# Nanobody mutants against a DUF3850 domain-containing protein

The target is a DUF3850 domain-containing protein from Lactococcus lactis.

Target sequence: MKVHERTADVRVFEDVESGVMPFKACFNDCNYEVGDIIELKAYKADCYVRKDLNAYIGEVNPLNGGWLYCKKSKAETVRLKILKVIHYGKEQGAEDYVILEFEVLDK

Starting nanobody, numbered sequentially along the chain: EVQLVESGGGLVQPGGSLTLSCAASGFTFSIVLMAWYRQAPGKKRELVAFYLSNGFTYYMDSVKGRFTISRDNAKNSVYLQMNSLRAEDTAVYYCAAERGVTKNWSWGQGTLVTVSS

The two are predicted to dock like this:
Amino acid sequence: MKVHERTADVRVFEDVESGVMPFKACFNDCNYEVGDIIELKAYKADCYVRKDLNAYIGEVNPLNGGWLYCKKSKAETVRLKILKVIHYGKEQGAEDYVILEFEVLDK
Amino acid sequence: EVQLVESGGGLVQPGGSLTLSCAASGFTFSIVLMAWYRQAPGKKRELVAFYLSNGFTYYMDSVKGRFTISRDNAKNSVYLQMNSLRAEDTAVYYCAAERGVTKNWSWGQGTLVTVSS
Repeated sequence: MKVHERTADVRVFEDVESGVMPFKACFNDCNYEVGDIIELKAYKADCYVRKDLNAYIGEVNPLNGGWLYCKKSKAETVRLKILKVIHYGKEQGAEDYVILEFEVLDK
Repeated sequence: EVQLVESGGGLVQPGGSLTLSCAASGFTFSIVLMAWYRQAPGKKRELVAFYLSNGFTYYMDSVKGRFTISRDNAKNSVYLQMNSLRAEDTAVYYCAAERGVTKNWSWGQGTLVTVSS
């Protein structure tokens, strides 16, 4: 079982976290396998972010939209278990690209 | 960061055609894969087509021969030409990108395509 670290812009992060997006077409640069974990960290403007639980309710910081820039160790994170790896085969010349189907693990 | 904005959705009759556009902005040189996904009401999101940075394309079986994905690297845009549209093609269509170096996932807000008589 391998752990793959990825980042997602906050809109993608929210869709994955909520279960709206249970799959992703990916470049298979690290040999994804069934049972592997994706550790997905939230990004905004190429920086790690976390949810701002105290300031999201007002107009005080509208540029962040309820997110705070933070160190990687504090980044909002969701873990995804890979359930399926779909390959498009050599005959199409894209053996390095896969569709990953995954489920959100409980925190 | 890469920002993606879809456009070109609308109402069209069965058998008709529509072209969707996706404009990418920001540092787009690292994009290795651009894709179109769609989500019909009450259904899971599904893959429609890929465009790979080396020019290779994929289509899901249900759209093969009817849809064509293309990319204009100078404009950092990807297009989806949809021909012979059917009612089952009705969905919100999303443009998505993966950056190779940063391994970042992004997608746009979606554009609605409605195919009805």

All structures here are predictions, and every effect on binding is computed from them rather than measured.

## Glu98Tyr

The nanobody's Glu98, in CDR3, rests against target Cys26 and hydrogen-bonds to the backbone of Phe27. What happens when it becomes tyrosine?

The replacement is expected to hurt badly, and the starting design remains the incumbent, the best so far. The mutant cannot be placed reliably on the target, so it is only a guess that the ring is too bulky or the hydrogen bond is missed.

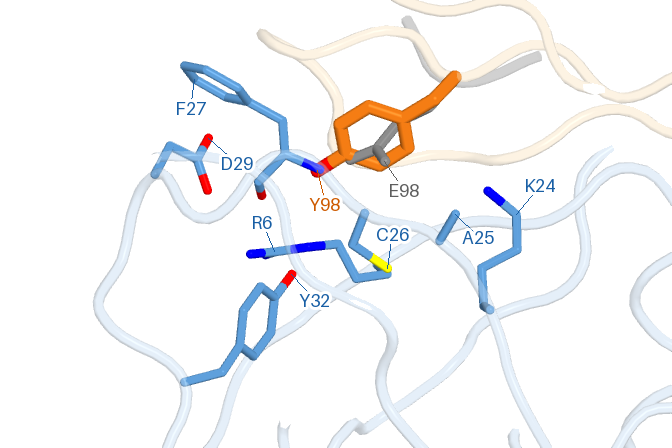
Glu98Tyr laid onto the starting design's pose, with the old side chain gray, the new one orange and target residues, including Cys26 and Phe27, blue. Dashes in these pictures mark polar contacts in a single prediction; the discussion ignores those that don't recur across predictions.

## Asn104His

Asn104 in CDR3 hydrogen-bonds to target Thr7 and Asp9. How does histidine compare?

It is expected to help, and this mutant becomes the incumbent. His104 keeps those hydrogen bonds and also lies against target Thr7, Ala8, Asp9 and Tyr43. Its ring probably suits this strand by offering a flat packing surface along with polar atoms. Elsewhere, nanobody Glu98 trades its hydrogen bond for a salt bridge to target Lys24.

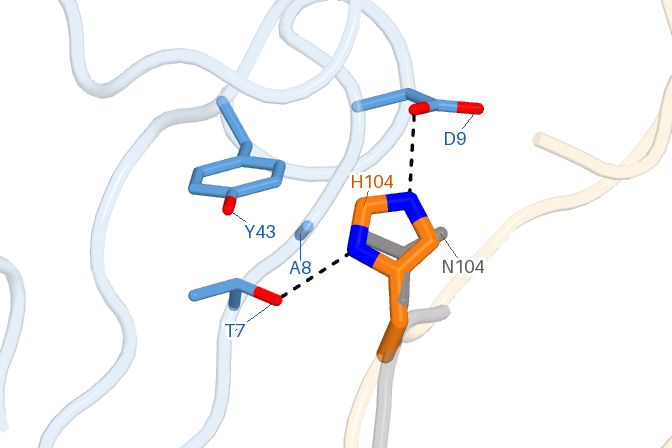
Asn104His beside target Thr7, Ala8, Asp9 and Tyr43.

## His104Gln

What if glutamine replaces that histidine, which touches target Thr7, Ala8, Asp9 and Tyr43?

This is expected to hurt, so His104 stays. Gln104 retains only the hydrogen bond to Asp9, and nanobody Lys103 loses its backbone bond to target Thr7. Asparagine and glutamine both trail histidine, which suggests that ring packing matters beyond hydrogen bonding.

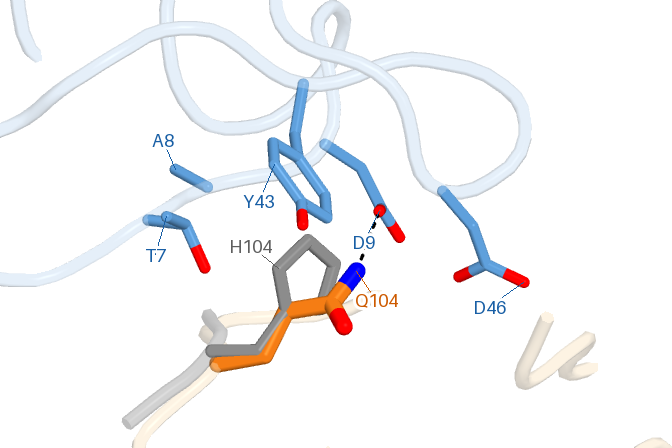
His104Gln with target Thr7, Ala8, Asp9, Tyr43 and Asp46.

## Ser106Tyr

Ser106 in CDR3 only grazes target Asp9 and Val12. What does a much larger tyrosine do here?

Tyrosine is expected to hurt, and serine is kept. The ring merely brushes Val12, while nanobody His104 loses its hydrogen bond to target Asp9. The extra bulk seems to disturb a neighbour without finding a surface of its own.

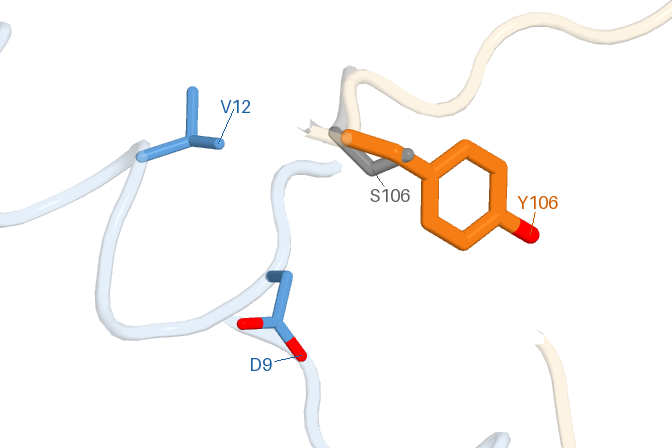
Ser106Tyr near target Asp9 and Val12.

## Trp105Phe

Trp105 in CDR3 sits among target Arg6, Ala8, Val16, Lys24, Ile38, Leu40, Leu80 and Phe102, and its backbone pairs with that of Thr7 and Asp9. How does phenylalanine fare in its place?

It is expected to hurt severely, leaving the incumbent unchanged. No dependable binding arrangement emerges for the mutant. Tryptophan occupies a largely hydrophobic pocket, which the smaller ring may fail to fill.

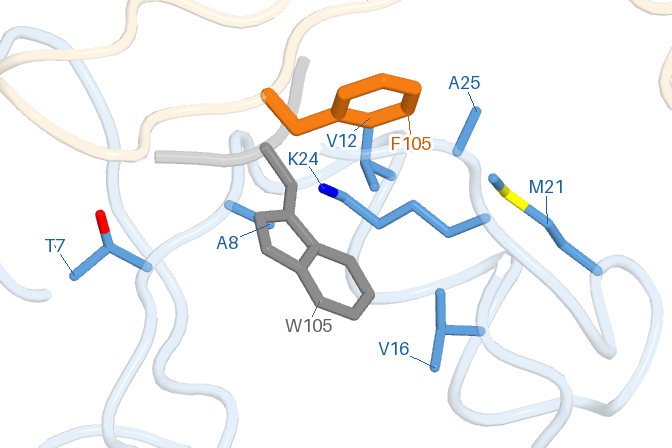
Trp105Phe with target residues including Ala8, Val12, Val16 and Lys24.

## Trp105Glu

And if the same tryptophan, lodged against target Ile38, Leu40 and Leu80, becomes glutamate?

This too is expected to hurt greatly, and Trp105 remains. The mutant's placement is again uncertain. A likely cause is that glutamate removes much of the packing surface and offers a charge to nonpolar side chains.

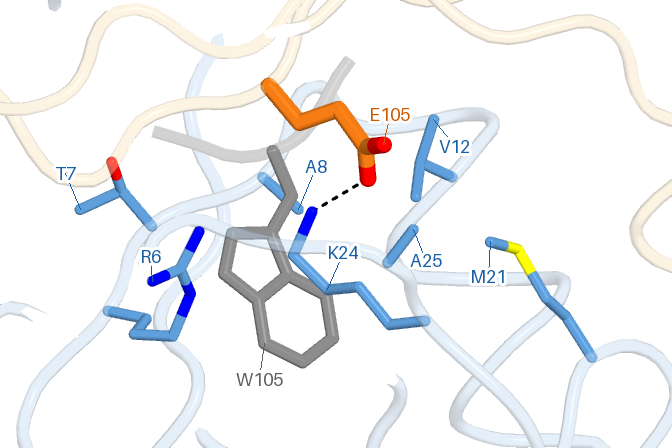
Trp105Glu with target residues including Arg6, Ala8, Val12 and Lys24.

## Glu98Tyr again

With His104 in place, nanobody Glu98 touches target Cys26 and forms a salt bridge with Lys24. What does tyrosine do in this setting?

It is expected to hurt, though by less than before, and Glu98 stays. Tyr98 settles against target Cys26 and Phe27, but the salt bridge is gone and nanobody Trp105 loses contact with target Ala8 and Val16. In both settings, glutamate's polar interactions appear to be worth more than a ring.

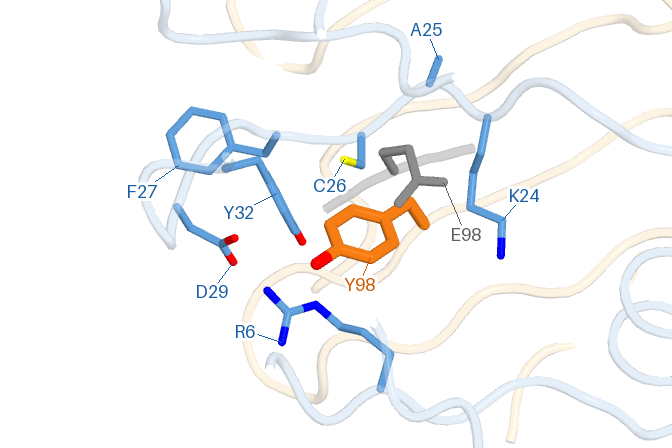
Glu98Tyr amid target residues including Lys24, Cys26 and Phe27.

## Gly100Arg

Gly100 in CDR3 makes only faint contact with target Phe27. What comes of putting arginine there?

The replacement is expected to help greatly, and it joins His104 in the new incumbent. Arg100 lies against Phe27 and forms salt bridges with target Asp29 and Glu95, while nanobody Leu33 gains contact with target Cys26 and Phe27. Arginine plausibly fits because its long stem can cover the aromatic ring as its positive tip reaches the acids.

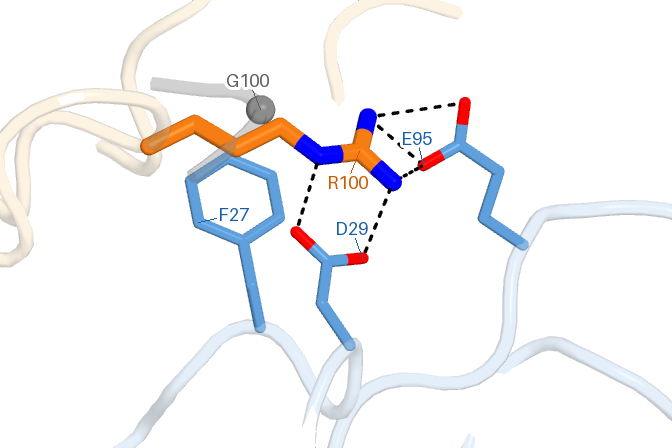
Gly100Arg with target Phe27, Asp29 and Glu95.

## Tyr58His

Tyr58 in CDR2 leans on target Tyr88 and Ile99. What is the effect of changing it to histidine?

The change is expected to hurt and is not carried forward. His58 still meets Tyr88 but no longer reaches Ile99, and nanobody Phe50 loses contact with target Tyr97. A smaller, more polar ring probably covers this hydrophobic patch less well.

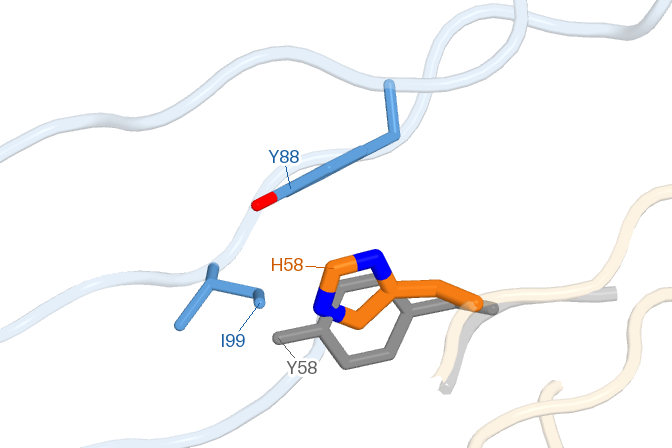
Tyr58His next to target Tyr88 and Ile99.

## Leu52Met

Also in CDR2, Leu52 rests on target Tyr97. How does methionine do there?

Methionine is expected to help, so the incumbent now carries Met52, Arg100 and His104. The new side chain keeps the Tyr97 contact and adds target Tyr88. Being longer and unbranched, it can presumably reach across both rings while remaining nonpolar.

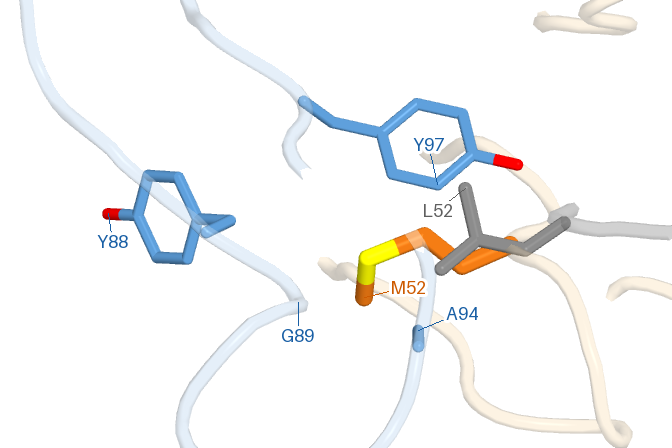
Leu52Met with target Tyr88, Gly89, Ala94 and Tyr97.

## Trp105Glu again

Nanobody Trp105 now contacts target Arg6, Ala8, Val12, Lys24, Ile38, Leu40 and Leu80. How does glutamate fare with Arg100 and Met52 present in the binder?

It is still expected to hurt badly, and tryptophan is retained. Glu105 preserves the backbone bonds to target Thr7 and Asp9, touches Val12 and forms a salt bridge with Lys24, but loses Ile38, Leu40 and Leu80, among others. Backbone pairing and a charge pair apparently cannot substitute for filling the pocket.

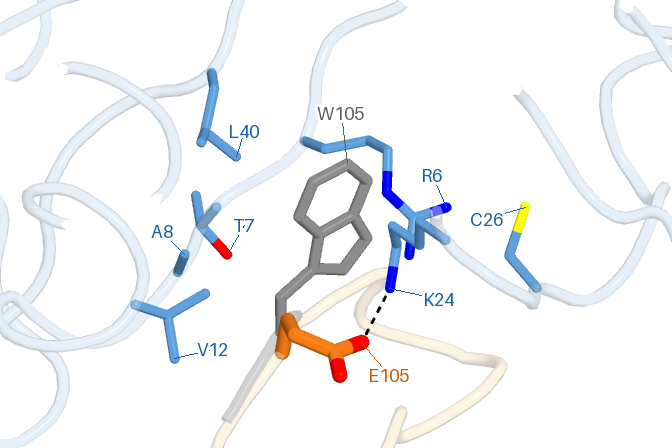
Trp105Glu among target residues including Thr7, Val12, Lys24 and Leu40.

## Arg100Gln

Nanobody Arg100 covers target Phe27 and pairs with Asp29 and Glu95. What follows if it becomes glutamine?

Glutamine is expected to hurt a great deal, so Arg100 stays. Gln100 still touches Phe27 and hydrogen-bonds to Glu95, but the salt bridges vanish. Since glycine also falls far behind arginine, positive charge is probably central here.

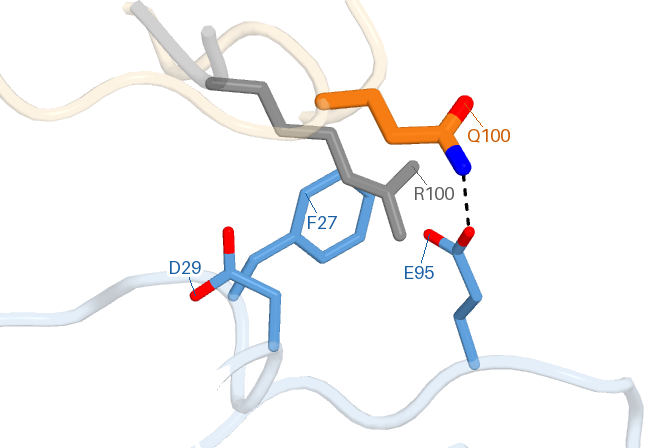
Arg100Gln beside target Phe27, Asp29 and Glu95.

## Lys103Trp

Lys103 in CDR3 lies against target Arg6, another positive residue. What does tryptophan do in its place?

This replacement is expected to hurt severely, and the incumbent stands. The mutant has no trustworthy modelled position, so contacts cannot explain the result. A rigid, bulky ring may not fit where flexible lysine does.

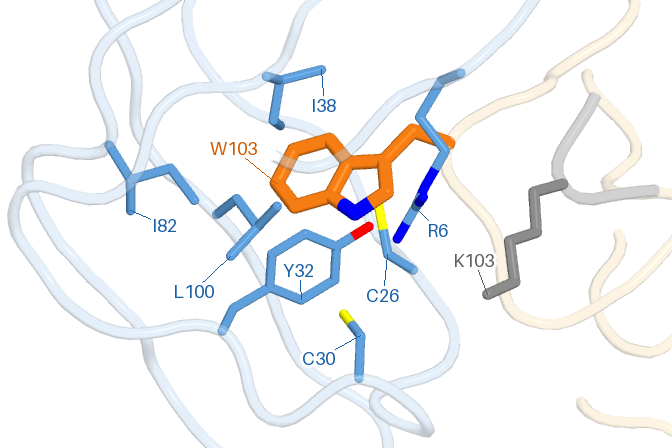
Lys103Trp laid onto the incumbent's pose, with target residues including Arg6, Cys26, Cys30 and Tyr32.

## Val32Leu

Val32 in CDR1 just brushes target Phe27. What difference does the longer leucine make?

Leucine is expected to hurt, and valine is kept. Leu32 also scarcely reaches Phe27, while nanobody Trp105 gains contact with target Phe102. These contacts do not explain the decline.

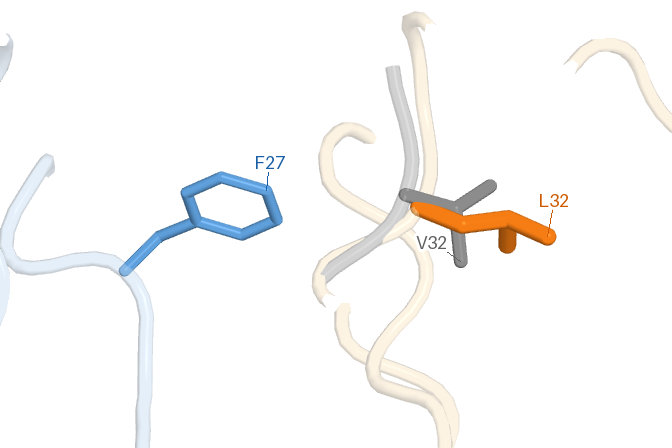
Val32Leu near target Phe27.

## Val32Asp

How about aspartate instead of that valine at the edge of target Phe27?

It is expected to hurt greatly, so Val32 again remains. Asp32 presses against Phe27, while nanobody Leu33 and Tyr37 lose their packing against target Ala25 and Lys24, respectively. Holding a carboxylate against a nonpolar ring may cost it favorable interactions with water.

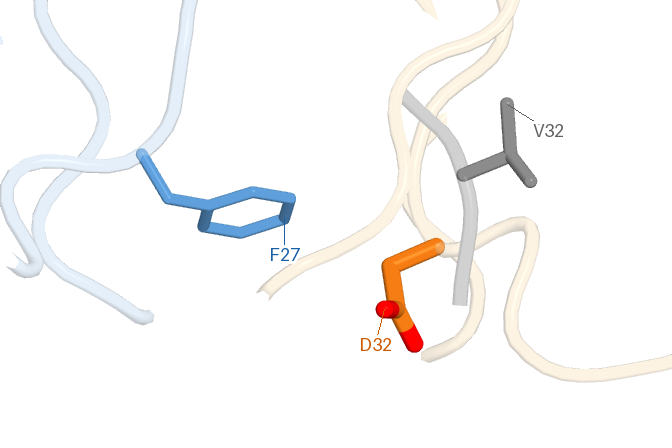
Val32Asp beside target Phe27.

## Phe50Glu

Phe50 in CDR2 sits against target Ala25, Tyr97 and Ile99. What results when glutamate takes over?

The replacement is expected to hurt badly and is dropped. Glu50 touches and hydrogen-bonds to target Tyr88 but gives up the contacts the ring made. The new polar bond probably cannot repay the lost hydrophobic packing.

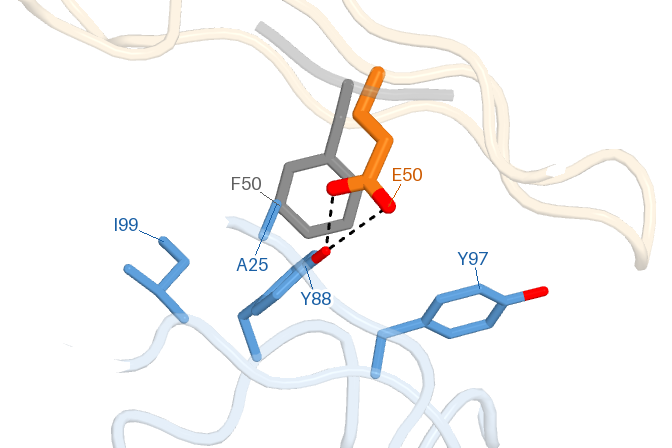
Phe50Glu with target Ala25, Tyr88, Tyr97 and Ile99.

## The final incumbent

Which design comes out ahead?

It is the mutant combining Leu52Met, Gly100Arg and Asn104His. Together these replacements are expected to help greatly relative to the start, and the interface is predicted with confidence.

Final sequence: EVQLVESGGGLVQPGGSLTLSCAASGFTFSIVLMAWYRQAPGKKRELVAFYMSNGFTYYMDSVKGRFTISRDNAKNSVYLQMNSLRAEDTAVYYCAAERRVTKHWSWGQGTLVTVSS

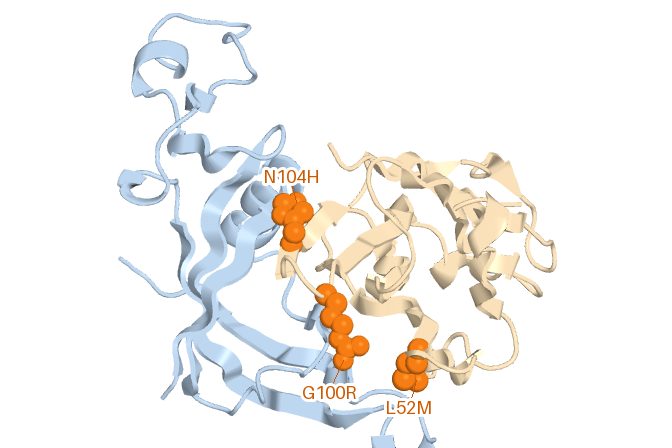
The whole final complex, with the target pale blue, the nanobody pale orange and the side chains that differ from the start as orange spheres.

## What does this target want from a binder?

The predictions favor a CDR3 anchored by Trp105, which fills the pocket lined by target Ile38, Leu40 and Leu80 while its backbone pairs with Thr7 and Asp9. Around that anchor they favor a polar ring, histidine, at binder position 104, glutamate over tyrosine at 98, and a long positive side chain at 100 to reach target Asp29 and Glu95.

In CDR2, they favor the hydrophobic surfaces of Phe50, Met52 and Tyr58 over target Ala25, Tyr88, Tyr97 and Ile99. The nanobody's framework residues Tyr37, Arg45 and Trp107 extend the modelled interface around target Asp15 and Met21, though no mutant tests them.

The predictions argue against acids at binder positions 32, 50 and 105, smaller rings at 58 and 105, and a neutral residue at 100. Added size alone is no recipe either, since leucine at 32, tryptophan at 103 and tyrosine at 106 are all expected to hurt.